Our target is a bacterial Activator of Hsp90 ATPase homologue 1/2-like C-terminal domain-containing protein.

Here is its sequence: MTNHLHDLVLSRTMAASSAALWRCWTEPQLLERWFCPKPWFVTDARIDLTPGGEFACTMNGPGGEKFPSLGVVLAAEPGKRLVTTDAFKPGWIPSDRAFLTTEITLEDQGDGTTLYTATARHWSDEAKQEHEAMGFHEGWGAAGVQLEALAQTL

And here is the starting minibinder: GAEERKERKERKAFFNFLALEVNPKIRYFQGELRRAMGKDKKAVKKYRSIIKELKAEKQYFIDLAAAEN

Folding the sequences together gives this model.
């Protein structure tokens, strides 16, 4: 087992193809439909799958809340692996405000299902422990349910 | 029911995540404030205002999470 001291991991076998799941993560209009729990929703998703490309959106709340989620792509292997981070802004400009790096892997199981693994990689053990205590498994699990449901419609 | 309790836990986790995302921003500007102290009065005033707003943003998410209990 590869141990990263500051990782939290969600792993699920999803009843959807790796191609469908990839589309949900990488097509702006699809990302907008699953990325936040209802009644929150995403607008203005911007995704450029080149290294250093934008991976950004606006999270919207029912009270008119608007909060940017800003990051860049580190790796994009179509249908297999996406890595994003908030440690940089487009143009490889360091942010100095990194919270986490996200790695998504999609492993085709050969029967129409996909082993989905989402890794939240933190910069300290303290940040990892605080995130887990405050509901990582519940929140990222819920996002996974919404993702799977959308992917099944494609 | 059980589904409503599950949805509340999920929204609570989401709001907690948003609150946690504010922490590195606060730490960054606290560092900038420390470096400006005694050197640049305009920068000190600016950084204190930014930190105050970020702490209010974090508290807003904490309050949203608490409302899901």
């Amino acid at each position: 087992m590869t141990n990263h001291l500051h990782d939290l991991v969600l792993s699920r076998t999803m009843a959807a193809s790796s191609a469908a799941l990839w589309r949900c993560w990488t097509e702006p209009q699809l990302l907008e439909r699953w990325f936040c729990p209802k009644p929150w929703f995403v607008t203005d998703a911007r995704i450029d799958l080149t290294p250093g490309g934008e991976f950004a959106c606006t999270m919207n709340g029912p009270g008119g809340e608007k909060f940017p989620s800003l990051g860049v792509v580190l790796a994009a292997e179509p249908g297999k692996r996406l890595v994003t981070t908030d440690a940089f802004k487009p143009g490889w400009i360091p942010s100095d405000r990194a919270f986490l790096t996200t790695e998504i892997t999609l492993e085709d199981q050969g029967d129409g299902t996909t082993l989905y693994t989402a890794t939240a990689r933190h910069w300290s053990d303290e940040a990892k422990q605080e995130h887990e205590a405050m509901g990582f498994h519940e929140g990222w699990g819920a996002a996974g349910v919404q993702l799977e449901a959308l992917a099944q419609t494609l | 029911g059980a589904e409503e309790r599950k949805e509340r836990k999920e929204r609570k986790a989401f709001f907690n995540f948003l609150a946690l995302e504010v922490n590195p921003k606060i730490r960054y500007f606290q560092g900038e404030l420390r470096r400006a102290m005694g050197k640049d009065k305009k920068a000190v005033k600016k950084y204190r205002s930014i930190i105050k707003e970020l702490k209010a943003e974090k508290q807003y998410f904490i309050d949203l999470a608490a409302a899901e209990n």

All the structures and effects described here were predicted by a model rather than measured, and real binding may differ.

The first mutant, N to W at position 16 with E to W at position 57, was a large predicted loss for binding against the starting design, our initial baseline. On the binder's first helix, N16 had rested against target M134 and hydrogen-bonded to its backbone. On the second, E57 had touched target F67. With both tryptophans, the binder could not be placed reliably. Their bulk may have been too much, but neither could be blamed alone.

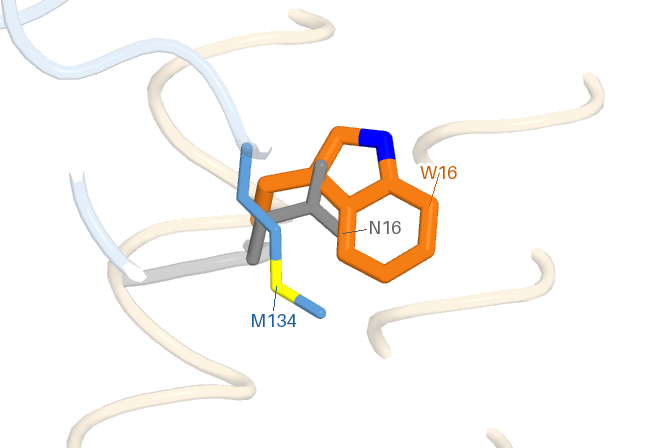
N to W at position 16 beside target M134, with the old side chain gray, the new one orange and the target blue. Throughout, dashed lines are the polar contacts of just the one model drawn; the description keeps to bonds found in a majority of the models.

With L to F at position 20, the modelled affinity seemed lower than the baseline's. The leucine, on the first helix, had sat among target F99, E130, H131 and M134. The ring kept those neighbors and also reached target A127, so the site probably suited leucine's shape better despite the added contact. Leucine stayed.

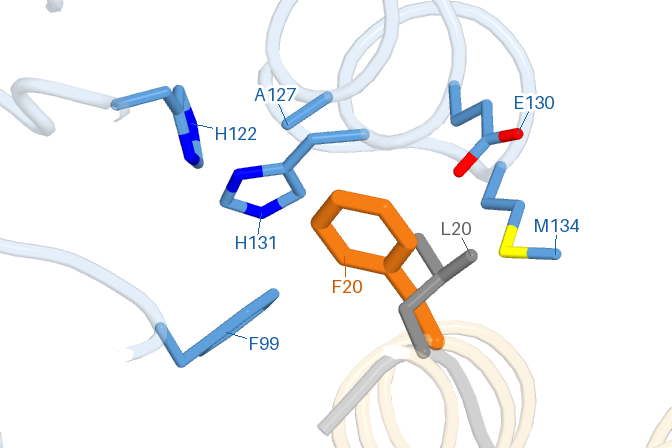
L to F at position 20, among target F99, E130, H131 and M134.

When E became D at position 21, predicted binding stayed about where it was. The shorter side chain still touched target F99 and formed a salt bridge with target R97, while binder K25 picked up target D96. But either acid lay close to the target's negatively charged D86, so that repulsion presumably remained. The baseline was unchanged.

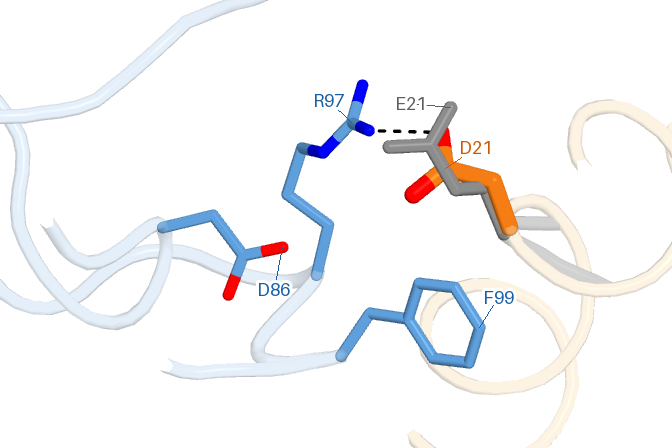
E to D at position 21, with target D86, R97 and F99.

E to Q at position 57 was set against the baseline, and its computed binding was superior. Both side chains lay against target F67, so the contacts did not explain the gain. A neutral amide may have been easier than a charge to hold beside that ring, at least in this version of the binder. This mutant became the baseline.

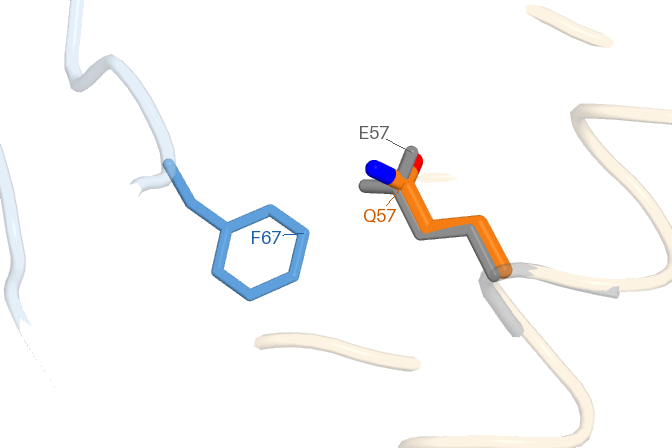
E to Q at position 57, beside target F67.

F to Y at position 29 was a predicted gain for binding. The phenylalanine, far along the first helix, had leaned on D96 in a target loop. Tyrosine preserved that contact and added a hydrogen bond to D96, and giving the acid a polar partner plausibly accounted for the improvement. Y29 was carried forward.

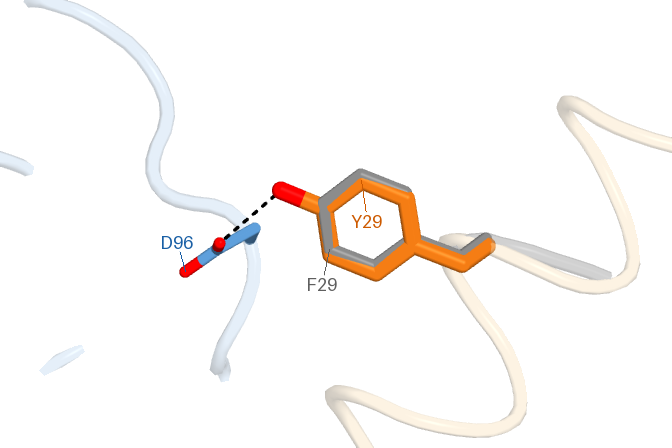
F to Y at position 29, beside target D96.

For the mutant with F to D at position 17 and L to M at position 20, predicted affinity appeared far lower than the baseline's. Binder F17 had nestled among target F99, L100, H131 and W140. Aspartate hydrogen-bonded to H131 and W140 but gave up F99 and L100, and binder Y29 lost its packing against target D96. The methionine retained leucine's partners. That made a charge in a largely hydrophobic pocket the likelier culprit, though the mutations were not separated. Neither was kept.

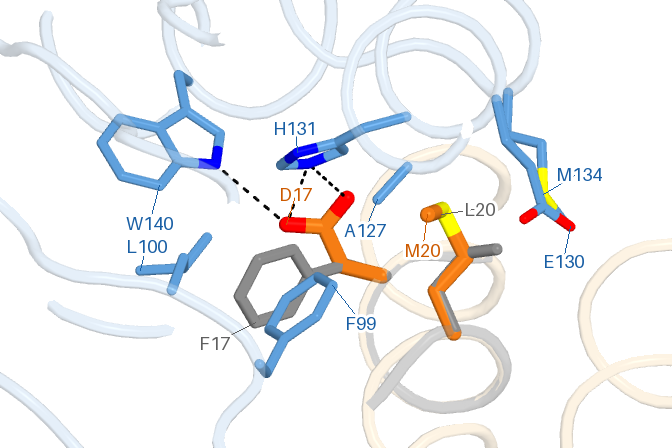
F to D at position 17 and L to M at position 20, with target F99, L100, H131, M134 and W140.

When R went to F at position 11 and Q to I at position 57, expected binding fell sharply. Binder R11 had only grazed target K38 and P39, while binder Q57 had met target F67. Both replacements were hydrophobic, but the model found no dependable arrangement for the complex, leaving no new contacts to explain the loss. The pair was dropped.

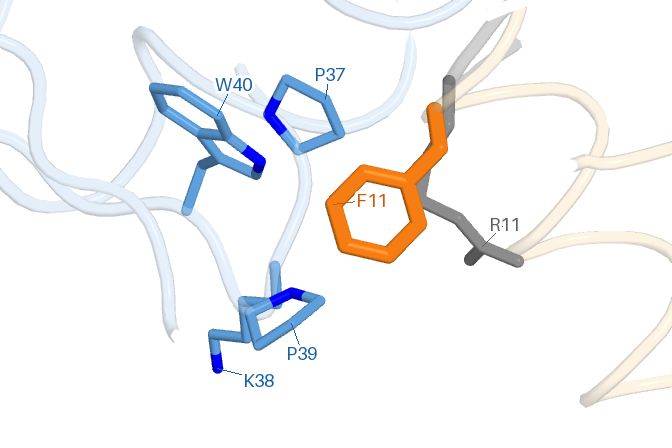
R to F at position 11, near target P37, K38, P39 and W40.

Next, F to D at position 14 with Y to F at position 29 was compared with the baseline, and its modelled binding proved far inferior. Binder F14 had covered a hydrophobic patch made of target C36, P37, W40 and M59, an unlikely home for a small acid. The other mutation removed the hydroxyl available to target D96. Both could have hurt, and the mutant's placement was too uncertain to say more.

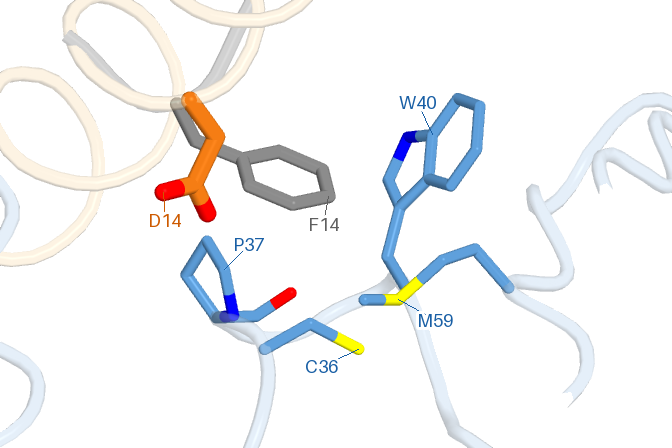
F to D at position 14, overlaid on the baseline's pose, with target C36, P37, W40 and M59.

R to G at position 11 together with F to M at position 14 was a heavy loss for predicted binding. Methionine held on to target P37 and W40 but lost C36 and M59, and the glycine merely brushed W40. Contacts shifted elsewhere too: some appeared, but binder A13 left target G135 and E138, and binder F17 left target L100. Poorer coverage of the patch, a helix loosened by glycine, or both might have been responsible.

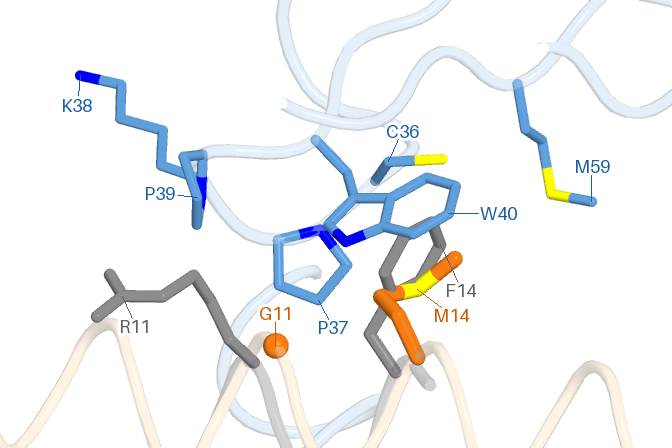
R to G at position 11 and F to M at position 14, with target C36, P37, W40 and M59.

With E to K at position 10 and F to I at position 14, computed affinity looked much lower than the baseline's. Binder E10 had rested on target A142, and lysine reversed its charge. Isoleucine replaced the flat ring beside target W40 with a smaller, branched group. No trustworthy complex emerged, so the cause stayed open, although losing binder F14 was again a suspect. The baseline held.

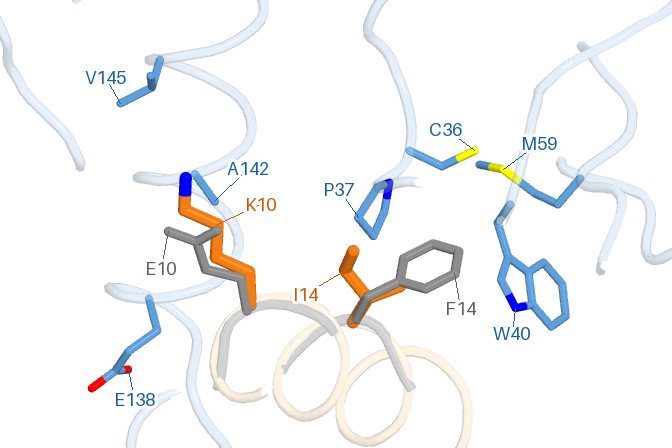
E to K at position 10 and F to I at position 14, overlaid on the baseline's pose, with target P37, W40, M59 and A142.

When E became M at position 21 and N became K at position 23, predicted binding went up. Methionine removed the negative charge near target D86 and spanned target F67 and F99. Lysine formed a salt bridge with target E130, which the asparagine had hardly reached. Binder L18 and V22 also settled against target F67, and binder F61 against target W40. Better charge matching and fuller hydrophobic packing probably both helped, and the mutations entered the baseline together, with neither credited alone.

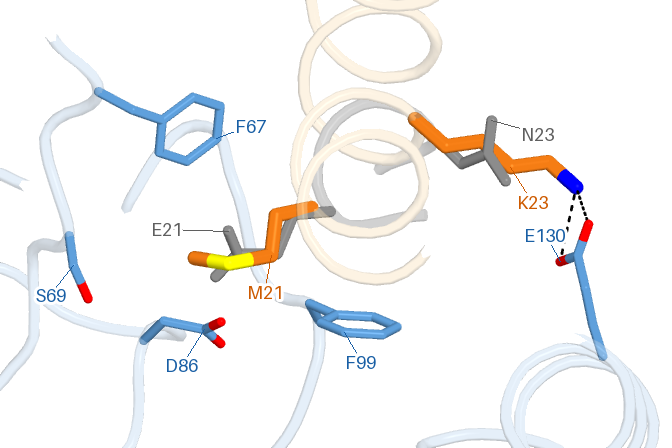
E to M at position 21 and N to K at position 23, with target F67, D86, F99 and E130.

F to M at position 14, now alone, was set against this new baseline, and its expected binding was far inferior. Methionine touched target C36 and W40 but missed P37 and M59, and binder F17 slipped off target W140. New contacts from binder R11 to target P39 and binder M21 to target M59 did not compensate. This isolated the importance of F14, and suggested that the patch needed a broad ring more than just something greasy.

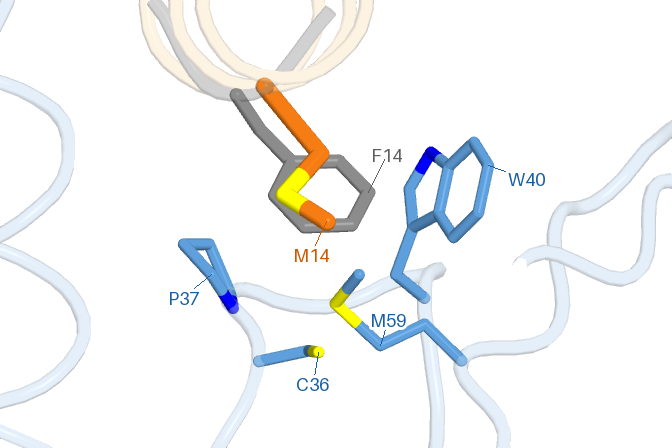
F to M at position 14, with target C36, P37, W40 and M59.

N to Y at position 16 with P to S at position 24 was roughly binding-neutral in the prediction. Tyrosine stayed against target M134 without the hydrogen bond to its backbone. Serine kept target F99 but lost proline's contacts with R97 and A98. Either those interactions mattered little or the mutations offset each other, perhaps because serine eased the helical strain of proline. Neither was adopted.

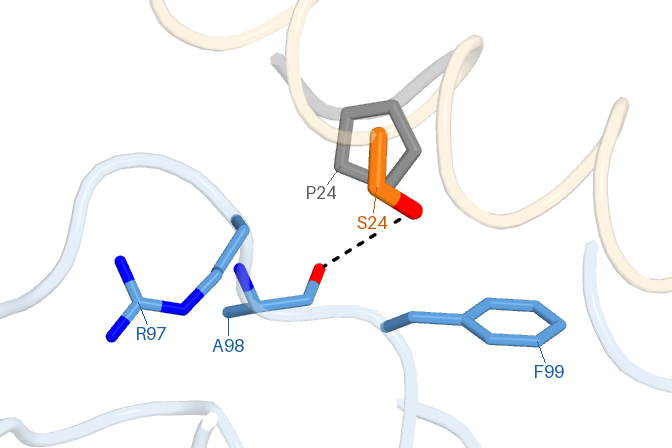
P to S at position 24, with target R97, A98 and F99.

For Y to H at position 60, modelled affinity seemed about the same as the baseline's. From the second helix, both rings lay against target E65 and hydrogen-bonded to it. Histidine apparently did the same job as tyrosine, which remained in place.

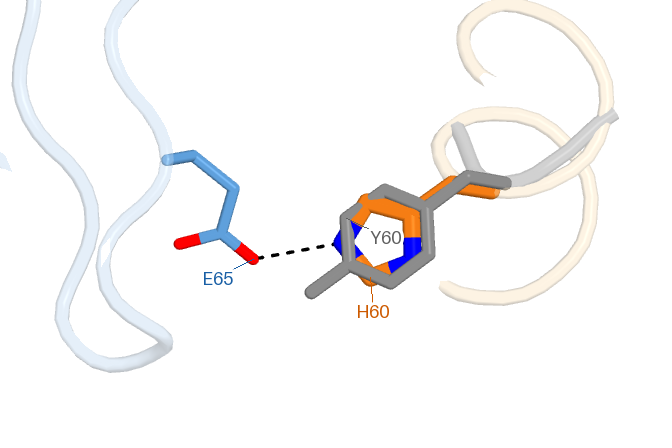
Y to H at position 60, beside target E65.

When M was changed to K at position 21, computed binding essentially stayed put. Lysine touched target F67 and F99 just as methionine had, presumably through its long hydrocarbon stem. Taken with the two acids tried here, this suggested a preference for a long side chain without negative charge. The baseline kept methionine.

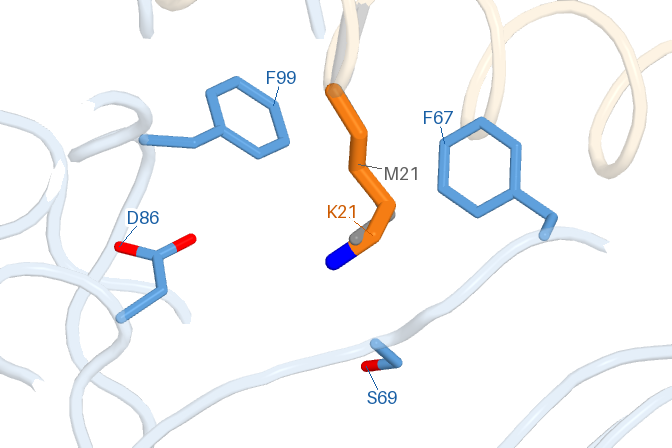
M to K at position 21, with target F67, S69, D86 and F99.

Y to R at position 29 was compared with the baseline, and its predicted binding was practically indistinguishable. Arginine traded tyrosine's packing and hydrogen bond with target D96 for a salt bridge to the same residue. Either kind of polar partner appeared to satisfy that acid, and Y29 stayed.

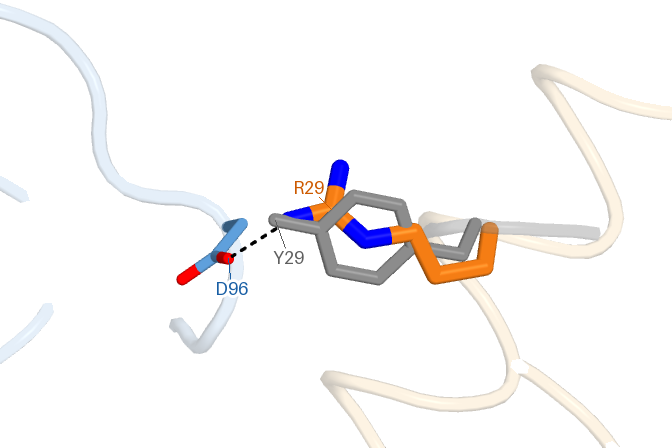
Y to R at position 29, beside target D96.

R to T at position 11 with F to N at position 61 was a severe loss for modelled binding. Binder R11 had no consistent partner in the baseline, whereas F61, on the second helix, had lain against target W40 and F67. The mutant could not be positioned with confidence. Replacing that ring with a small polar amide seemed the likelier cause, though threonine, a poor helix former, might have contributed.

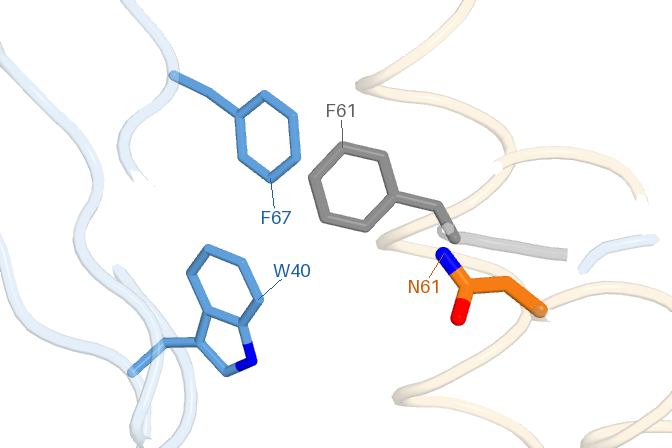
F to N at position 61, with target W40 and F67.

With Q back to E at position 57, expected affinity appeared much the same as the baseline's. Glutamine had rested on target F67, while glutamate only skimmed it. Glutamine's earlier advantage thus did not show here, possibly because binder L18, M21 and V22 now also engaged that ring. Q57 was retained.

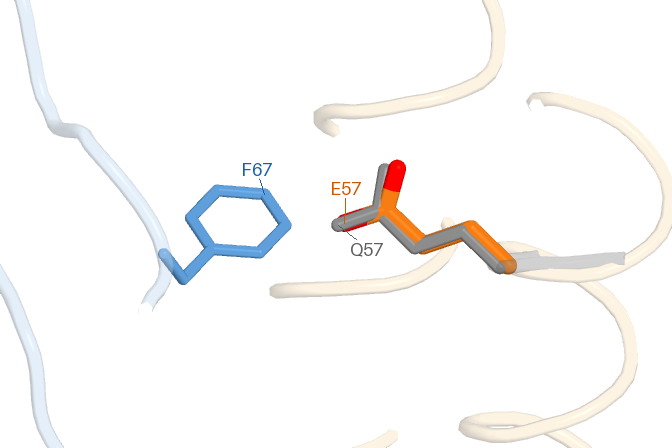
Q to E at position 57, beside target F67.

When L to F at position 20 was made in the current baseline, predicted binding dropped steeply. Again the ring added target A127 to leucine's partners, F99, E130, H131 and M134, and this time binder P24 lost target A98. Both attempts were consistent with a site too snug for the larger, stiffer side chain.

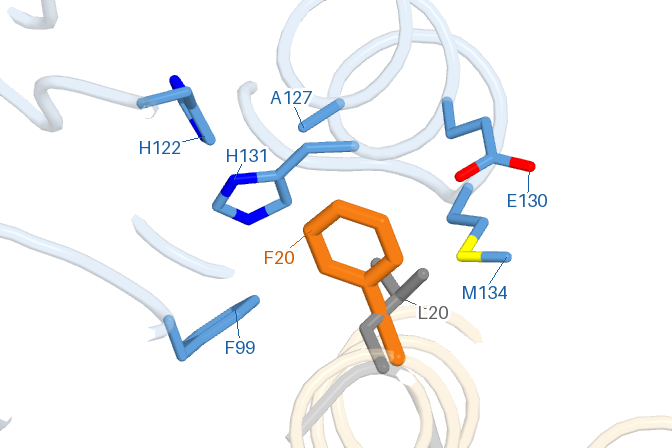
L to F at position 20, with target F99, A127, E130, H131 and M134.

The best design overall therefore carried E to M at position 21, N to K at position 23, F to Y at position 29 and E to Q at position 57. It was predicted to bind far better than the start, with a confidently modelled interface.

Here is its sequence: GAEERKERKERKAFFNFLALMVKPKIRYYQGELRRAMGKDKKAVKKYRSIIKELKAQKQYFIDLAAAEN

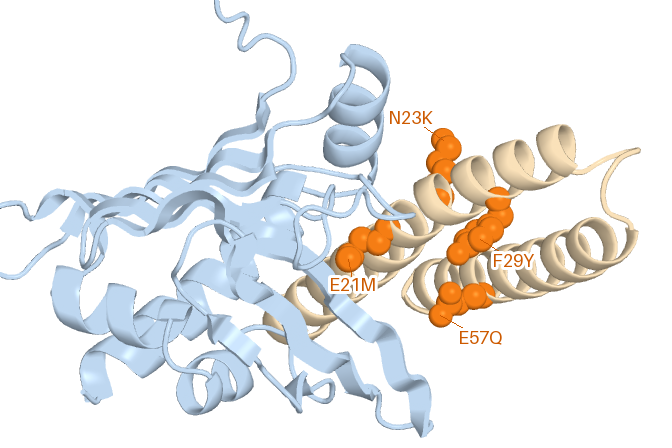
The whole final complex, with the target pale blue, the binder pale orange and the side chains that differ from the start as orange spheres.

So what did this target want from a binder? The predictions favored a closely fitted hydrophobic center. The clearest preferences were phenylalanine at binder position 14, against target C36, P37, W40 and M59, and leucine at position 20, among target F99, E130, H131 and M134. Phenylalanines at position 17, by target F99 and W140, and position 61, by target W40 and F67, also looked important, although they were only changed in paired mutations.

Around that center, the predictions favored side chains suited to the target's acids. That meant methionine or lysine at binder position 21, where an acid had sat near target D86, tyrosine or arginine at 29 for target D96, and tyrosine or histidine at 60 for target E65. Lysine at 23, facing target E130, belonged to a favorable pair, while glutamine's benefit at 57 depended on the rest of the binder.

As for what to avoid, the model disfavored every mutant that removed one of the central phenylalanines, even for another hydrophobic residue. It also disfavored phenylalanine at position 20 and both pairs that put bulky hydrophobic residues at 57 and at 11 or 16. Matching shape and charge appeared to matter more than simply adding contacts.